The most distinctive feature of this site is a glutamate on a helical face, with lysines, a histidine and greasy side chains close by. A binder here has to satisfy a buried-edge acid and still find enough hydrophobic surface to rest on. The target is a CARD domain-containing protein from Plectus sambesii, and CARD domains are compact helical bundles that typically mediate protein-protein contacts. Its sequence is: MDEINKRTLQLSTEMLVNDLLLSEAGIYAEMEAIPKINELLNQVEQKEKNESRKAAVEYLLAELQQFSNAAYHIFMDAIEKTGQKDIADKIIKEIRPNAVHLVLQEKKAKSG

The binder is a nanobody, numbered here sequentially from its first residue. The starting sequence is: EVQLVESGGGLVQAGGSLRLSCVASGITDPPLYMAWYRQPPGNERDWVATINLSGTYYADSVKGRFTVSRDNAKNTLYLQMNSLEPEDTATYYCWDDDNQIWGQGTLVTVSS

In silico complex, binder last:
């Protein structure tokens, strides 16, 4: 996925590990629309059952960065669709604008 | 070759209103996530508003005064700006989040 999408996930990681609900909110069903995601979701679900929700979220966010831009958008939509509005609000209003700003500054520095 | 062209900027007195437009061309599908940013003279770009599938989101400084909307049939994003203040003076940029592309900007000057 593109650098701004990866950066948004990276900047969101601490909050998502702390607060994102997985099986409890039904997020896996909403994420099944992501192409080629089924093996990853099986692994994430096993980590949630066998280790912890936090470990499962950490694993999901690390592996999802290898997926498409569509995967990023479907994941963000899944957060909204599962009623996790406070998480979605913080990403849209604070984290995403900051990620856009940081990546643009980094591109200017590399070009210069 | 996606292009965004903003229009509708100009000089307005404090308390006045302007409506900005952003016309997208060269796209195959209407963008799902679009935003407005602004860059005050001598400052960095600041997020103003976002529109996605779930709704609209606003920076605290413009909430209640600005309204973002879109017409997907015309591939056009709008920003209605009411109760303008001198602090709203900036170049306003349209942002296509899906394609990660900026417009060229339209200047808004609010005089006291």
């Amino acid at each position: 996925m593109d650098e701004i999408n990866k950066r948004t996930l990276q900047l969101s990681t601490e909050m998502l590990v702390n607060d994102l609900l997985l099986s409890e909110a039904g997020i896996y069903a909403e994420m099944e629309a992501i192409p080629k995601i089924n093996e990853l979701l099986n692994q994430v679900e096993q980590k949630e059952k066998n280790e912890s929700r936090k470990a499962a979220v950490e694993y999901l966010l690390a592996e999802l960065q290898q997926f498409s831009n569509a995967a990023y958008h479907i994941f963000m939509d899944a957060i909204e669709k599962t009623g996790q509005k406070d998480i979605a609000d913080k990403i849209i209003k604070e984290i995403r604008p900051n990620a856009v700003h940081l990546v643009l500054q980094e591109k200017k520095a590399k070009s210069g | 070759e996606v292009q965004l062209v903003e229009s509708g900027g100009g000089l307005v007195q404090a308390g006045g209103s302007l409506r900005l437009s952003c016309v997208a061309s060269g796209i195959t599908d209407p963008p799902l996530y679009m935003a407005w940013y602004r860059q005050p003279p001598g400052n960095e770009r600041d997020w103003v508003a976002t529109i996605n599938l779930s709704g609209t989101y606003y920076a605290d400084s413009v909430k209640g005064r600005f309204t973002v909307s879109r017409d997907n049939a015309k591939n056009t994003l709008y920003l209605q700006m009411n109760s303008l203040e001198p602090e709203d003076t900036a170049t306003y940029y349209c942002w296509d989040d899906d394609n990660q592309i900026w417009g060229q900007g339209t200047l808004v000057t609010v005089s006291s």

The glutamate is the target's Glu80. In the starting model, the binder's Ser54 and Tyr57, both in CDR2, hydrogen-bond to it, and Tyr57 and Thr50 pack on the target's Ile92. In CDR1, Tyr33 packs on His73 and hydrogen-bonds to Asp77. In CDR3, Trp95 packs on Ile4 and Val100, Asp97 forms a salt bridge with Arg96, and Gln100 reaches Ile4 and Asn5. The framework adds Trp47 against Lys93 and Pro97. All structures and binding effects here are computed estimates, not measurements, and only experiments could confirm them.

The first round tries Asn52His in CDR2. Asn52 only grazes the target's Glu80 and Ile92. The predicted effect of Asn52His on target engagement is a reduction relative to the running best, which stays as it was. The model settles on no reliable placement for the variant, so the contacts cannot explain the loss.

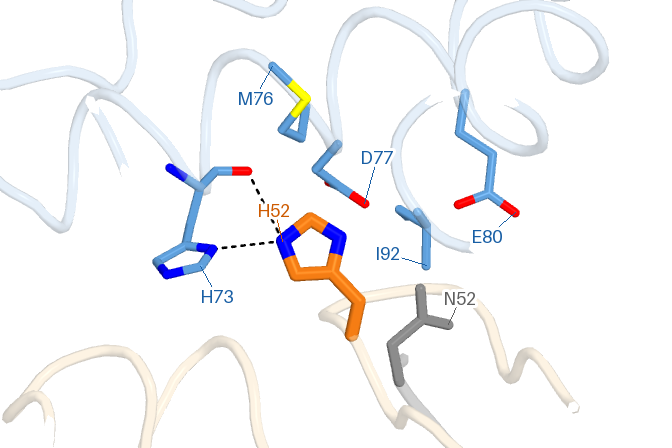
Close-up of Asn52His, with the old side chain in gray, the new one in orange and the target's His73, Met76, Asp77, Glu80 and Ile92 in blue. Throughout, dashed lines are the polar contacts of just the one model drawn; some don't hold up in repeat predictions, and the text doesn't count them.

The next mutation is Tyr57Asn, also in CDR2. Tyr57 hydrogen-bonds to Glu80 and packs on Ile92. Logged for Tyr57Asn: predicted affinity for the target worsens greatly, and the mutation is dropped. No dependable pose emerges, but a likely reason is that the small, polar Asn cannot replace the packing of an aromatic ring.

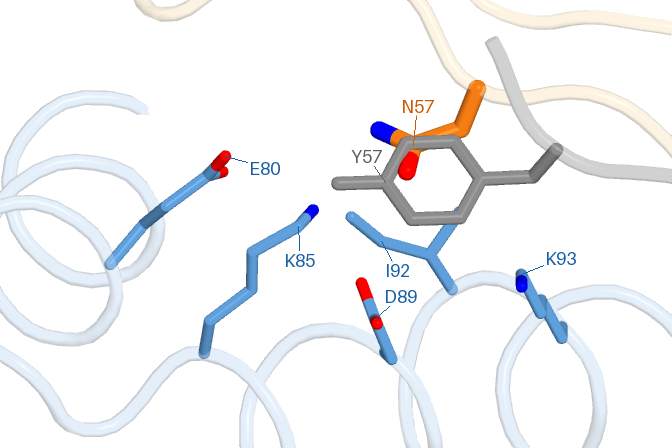
Close-up of Tyr57Asn with the target's Glu80, Lys85, Asp89, Ile92 and Lys93.

Asn52Ile returns to the residue that grazes Glu80 and Ile92, this time with a greasy side chain. Computed for Asn52Ile: about unaltered binding to the target, so the running best stands. Ile52 packs on Ile92. Elsewhere, Tyr33 hydrogen-bonds to the backbone of His73, Ser54 packs on Glu80 and Asp97 hydrogen-bonds to His73. These gains look favorable, yet they bring no predicted benefit, and the contacts don't say why.

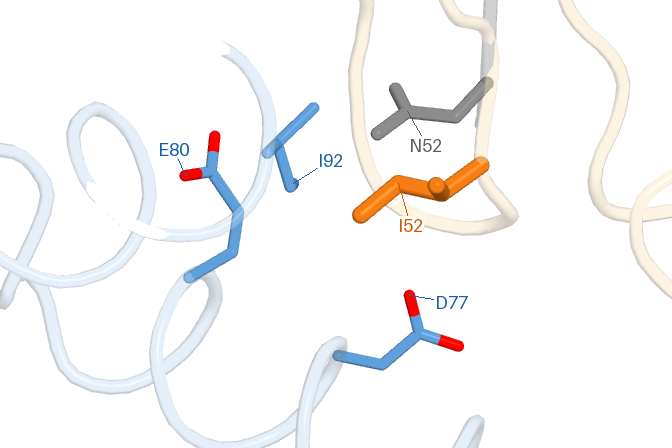
Close-up of Asn52Ile with the target's Asp77, Glu80 and Ile92.

Gln100Tyr moves to CDR3, where Gln100 packs on Ile4 and hydrogen-bonds to Asn5. Variant Gln100Tyr, scored against the target, shows roughly no change in predicted affinity and is not carried forward. Tyr100 keeps both contacts and adds packing on Asp2, while Ser54 now packs on Glu80. The similar result probably reflects how much of the original contact survives.

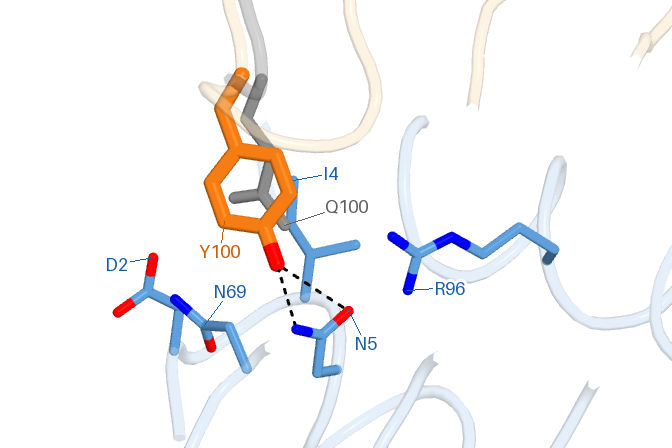
Close-up of Gln100Tyr with the target's Asp2, Ile4, Asn5, Asn69 and Arg96.

Tyr33Asp is a CDR1 mutation at the residue that packs on His73 and hydrogen-bonds to Asp77. The predicted effect of Tyr33Asp on target engagement is a large reduction relative to the running best, which is kept. There is no trustworthy pose to read. Plausibly, a negative charge is unwelcome so near the target's acidic Asp77.

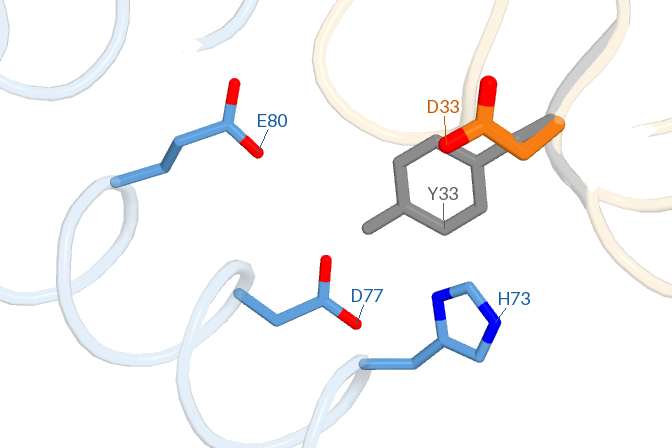
Close-up of Tyr33Asp, the variant laid onto the earlier design's pose, with the target's His73, Asp77 and Glu80.

Gly55Ser adds a hydroxyl to CDR2 at a position with no steady target contact. Logged for Gly55Ser: predicted affinity for the target improves by a large margin, and Ser55 becomes part of the running best. Ser55 hydrogen-bonds to Glu80, as Asn52 now does, while Ser54 gives up its own hydrogen bond there. Tyr33 gains packing on Ile92, and Tyr57 on Asp89. The likely reason is that a small polar group suits the acid.

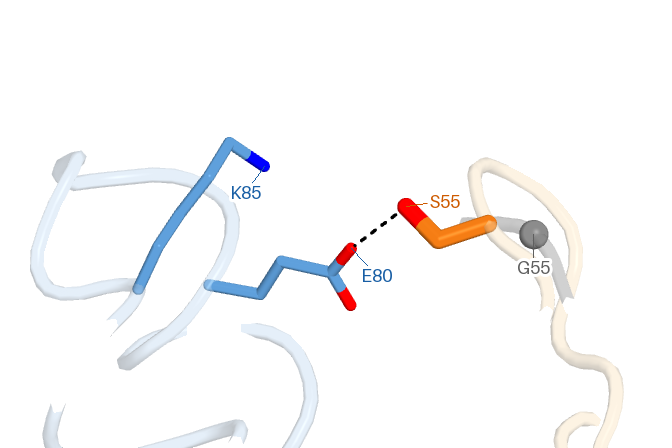
Close-up of Gly55Ser with the target's Glu80 and Lys85.

Tyr57Gln tests the CDR2 tyrosine again, now that it hydrogen-bonds to Glu80 and packs on Asp89, Ile92 and Lys93. Computed for Tyr57Gln: much weaker binding to the target, so Tyr57 stays. The model again commits to no pose. Gln is longer than Asn and still polar, but it too lacks a ring, which is the probable shortfall.

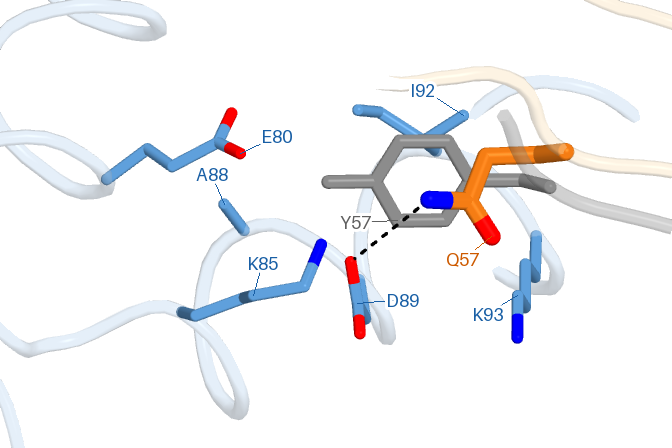
Close-up of Tyr57Gln with the target's Glu80, Lys85, Ala88, Asp89, Ile92 and Lys93.

Asn52Ile comes back on the new background, where Asn52 hydrogen-bonds to Glu80. Variant Asn52Ile, scored against the target, shows a large predicted loss in affinity, and Asn52 remains. The pose is unreliable, but Ile cannot make a side-chain hydrogen bond, and here there is one to lose. The same mutation therefore reads differently on two backgrounds.

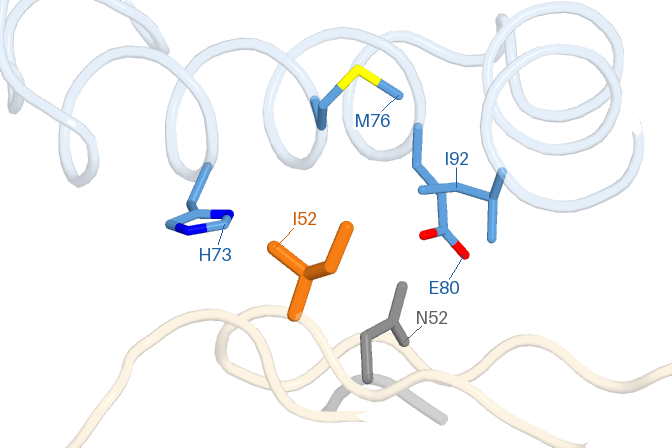
Close-up of Asn52Ile on the Ser55 background, with the target's His73, Met76, Glu80 and Ile92.

Ser55Pro replaces the CDR2 serine that hydrogen-bonds to Glu80. The predicted effect of Ser55Pro on target engagement is a large reduction relative to the running best, which is unchanged. No firm placement results. Pro has no hydroxyl to offer the glutamate, which may be part of the cost.

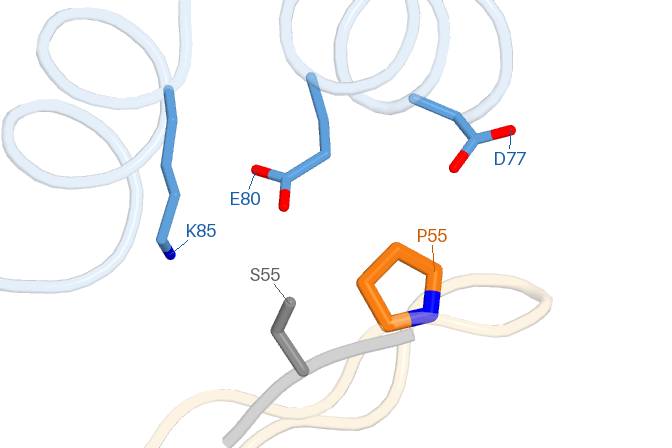
Close-up of Ser55Pro with the target's Asp77, Glu80 and Lys85.

Tyr33Arg puts a positive charge in CDR1. Tyr33 packs on His73, Met76 and Ile92 and hydrogen-bonds to the backbone of Asp77. Logged for Tyr33Arg: predicted affinity for the target worsens, and Tyr33 is retained. Arg33 gains a salt bridge with Asp77 and a hydrogen bond to His73, but the packing goes, as do Leu32's packing on His73 and Asp97's hydrogen bond to it. The new charge pairing probably does not repay the lost aromatic surface.

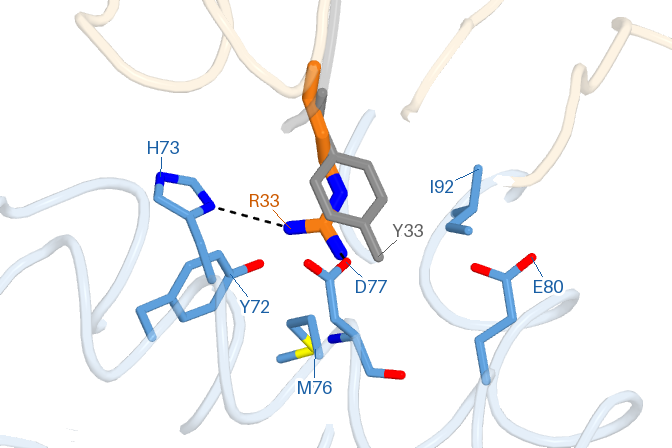
Close-up of Tyr33Arg with the target's Tyr72, His73, Met76, Asp77, Glu80 and Ile92.

Tyr57Phe removes only the hydroxyl from the residue that hydrogen-bonds to Glu80 and packs on Asp89, Ile92 and Lys93. Computed for Tyr57Phe: about unaltered binding to the target, so the running best keeps its Tyr. Phe57 retains packing on Ile92 alone. With Asn and Gln both far worse here, the ring seems to matter more than the hydroxyl.

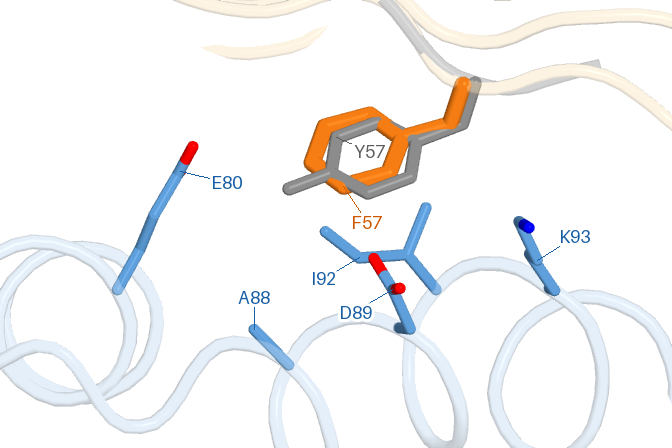
Close-up of Tyr57Phe with the target's Glu80, Ala88, Asp89, Ile92 and Lys93.

Asp98Thr alters a CDR3 residue that packs on His73. Variant Asp98Thr, scored against the target, shows roughly no change in predicted affinity and is set aside. Thr98 makes only slight contact with His73. Tyr33 gains a hydrogen bond to Asp77 but loses its packing on Ile92, and Leu32 loses its packing on His73. The mixed gains and losses may roughly cancel.

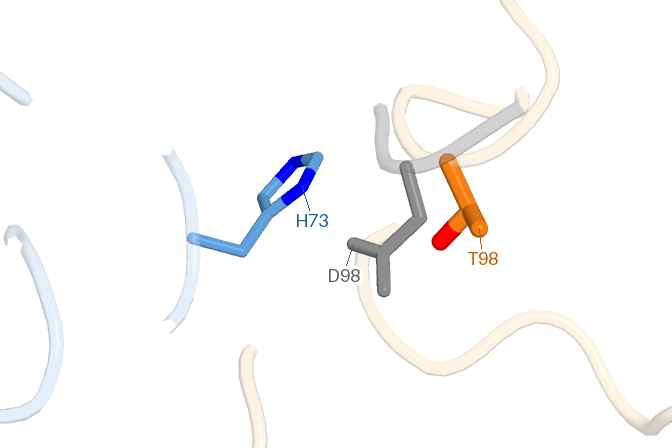
Close-up of Asp98Thr with the target's His73.

Leu32Thr changes a CDR1 side chain that packs on His73. The predicted effect of Leu32Thr on target engagement is a reduction relative to the running best, so Leu32 stays. Thr32 merely brushes His73 and Asp77, while Tyr33 loses packing on Ile92 and Arg45 on Leu104. A smaller, more polar side chain probably covers the histidine less well.

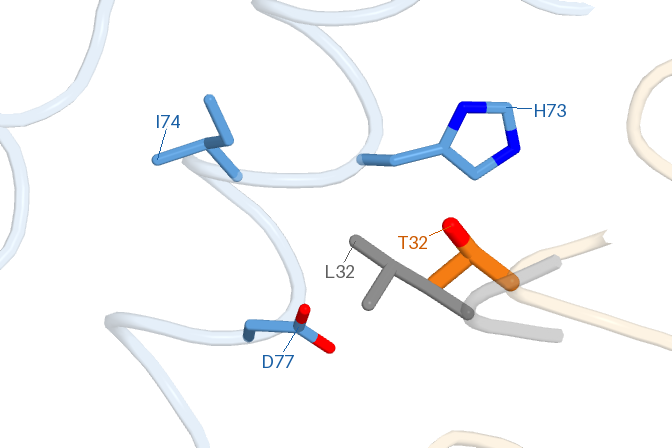
Close-up of Leu32Thr with the target's His73, Ile74 and Asp77.

Ser55Thr keeps the hydroxyl of the residue that hydrogen-bonds to Glu80 and adds a methyl. Logged for Ser55Thr: predicted affinity for the target is about maintained, and Ser55 is kept. Thr55 makes only a light touch on Glu80. The binder's Lys63 no longer sits close to the target's Lys93, and easing that like-charge clash may offset the weaker contact.

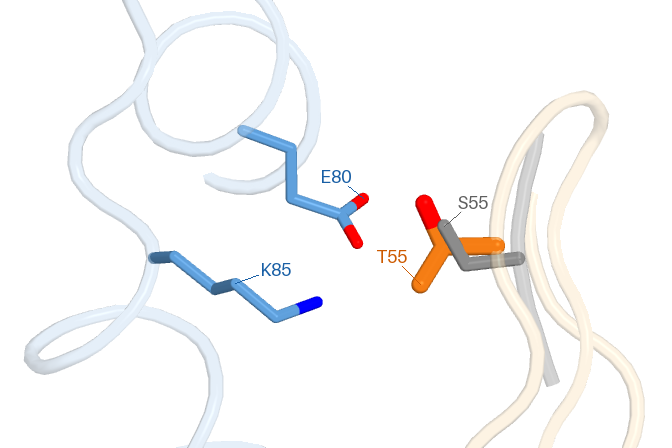
Close-up of Ser55Thr with the target's Glu80 and Lys85.

Thr50Met enlarges a CDR2 residue that packs on Ile92. Computed for Thr50Met: much weaker binding to the target, and Thr50 remains. With no settled pose, the cause is uncertain, though the longer Met may be too large for the space.

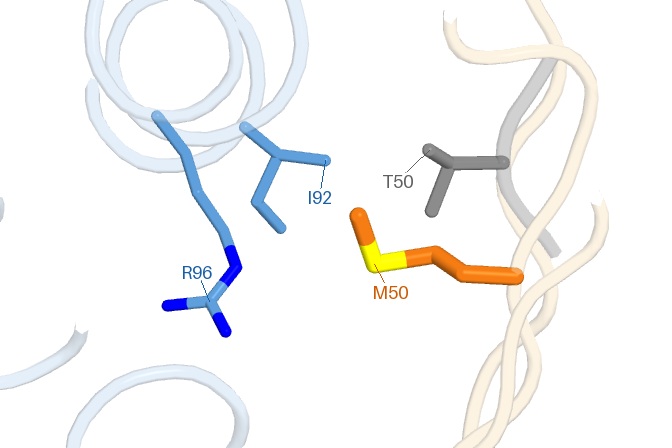
Close-up of Thr50Met with the target's Ile92 and Arg96.

Gln100Leu revisits the CDR3 residue that packs on Ile4 and hydrogen-bonds to Asn5. Variant Gln100Leu, scored against the target, shows a predicted gain in affinity, and Leu100 joins the running best. Leu100 packs on Asp2 instead, giving up both earlier contacts, while Trp102 gains packing on Leu104. That extra hydrophobic contact may help, but the local changes alone do not explain the gain.

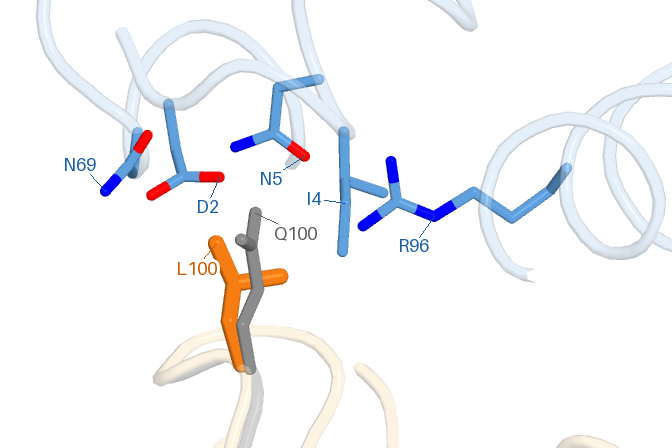
Close-up of Gln100Leu with the target's Asp2, Ile4, Asn5, Asn69 and Arg96.

Tyr33Arg is tried again with Leu100 in place. Tyr33 still packs on His73, Met76 and Ile92 and hydrogen-bonds to the backbone of Asp77. The predicted effect of Tyr33Arg on target engagement is a large reduction relative to the running best, which holds. Arg33 packs on and hydrogen-bonds to His73 and forms a salt bridge with Asp77, but packing on Met76 and Ile92 disappears. Ser55 loses its hydrogen bond to Glu80, and Asp97 its hydrogen bonds to His73. Once more, charge seems a poor substitute for the ring.

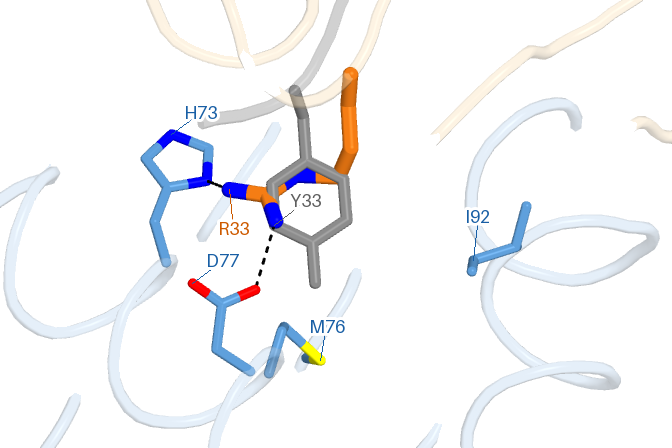
Close-up of Tyr33Arg on the Leu100 background, with the target's His73, Met76, Asp77 and Ile92.

Asn52Thr places a small, branched, hydroxyl-bearing side chain where Asn52 hydrogen-bonds to Glu80. Logged for Asn52Thr: predicted affinity for the target improves, and Thr52 enters the running best. Thr52 keeps the hydrogen bond and also packs on Glu80. Tyr33 gains hydrogen bonds to Glu80 and the backbone of Met76, and Ser54 packs on Glu80, though Ser55 loses its hydrogen bond there. Thr probably helps by combining polarity with a little more packing.

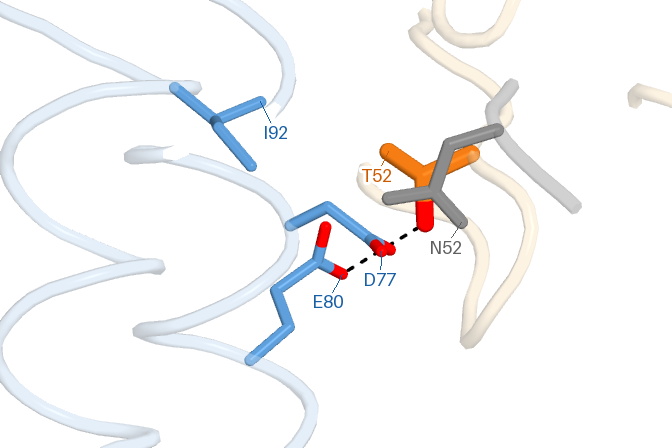
Close-up of Asn52Thr with the target's Asp77, Glu80 and Ile92.

The overall best design carries Gly55Ser/Gln100Leu/Asn52Thr, and its predicted affinity is far better than the start's. Its sequence is: EVQLVESGGGLVQAGGSLRLSCVASGITDPPLYMAWYRQPPGNERDWVATITLSSTYYADSVKGRFTVSRDNAKNTLYLQMNSLEPEDTATYYCWDDDNLIWGQGTLVTVSS

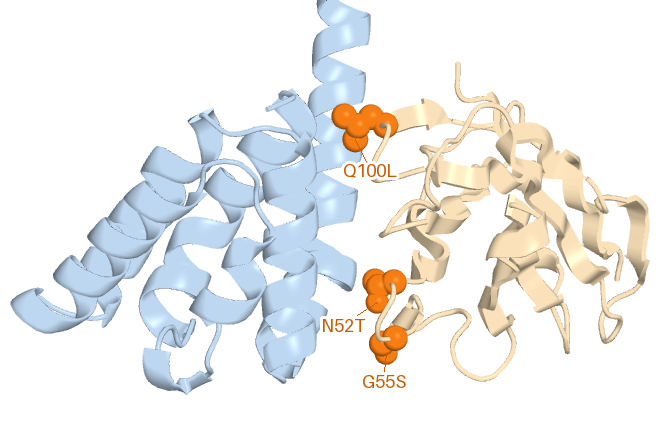
The whole final complex, with the target in pale blue, the binder in pale orange and the side chains that differ from the start as orange spheres.

What the predictions favor is a polar, well-packed CDR2 around Glu80, flanked by aromatic rings. Position 57 wants a ring: Tyr and Phe score alike, while Asn and Gln fare far worse. Position 33 wants Tyr, since Asp and Arg both lose, even though Arg pairs with Asp77. Position 55 favors a small hydroxyl side chain, Ser or Thr, and not Pro. Its lesson has a caveat, because Ser55 no longer shows a steady contact in the final model. At position 52, Thr is favored over Asn; His is worse, and Ile is tolerated only on the starting background. Thr50 should not grow to Met, and Leu32 should not become Thr. Position 98 tolerates Asp or Thr. At position 100, Leu is favored over Gln, while Tyr merely matches Gln on the starting background. The modelled salt bridge from Asp97 to Arg96 and the packing of Trp47, Trp95 and Trp102 also support the interface, but no round mutates them, so their importance remains an inference.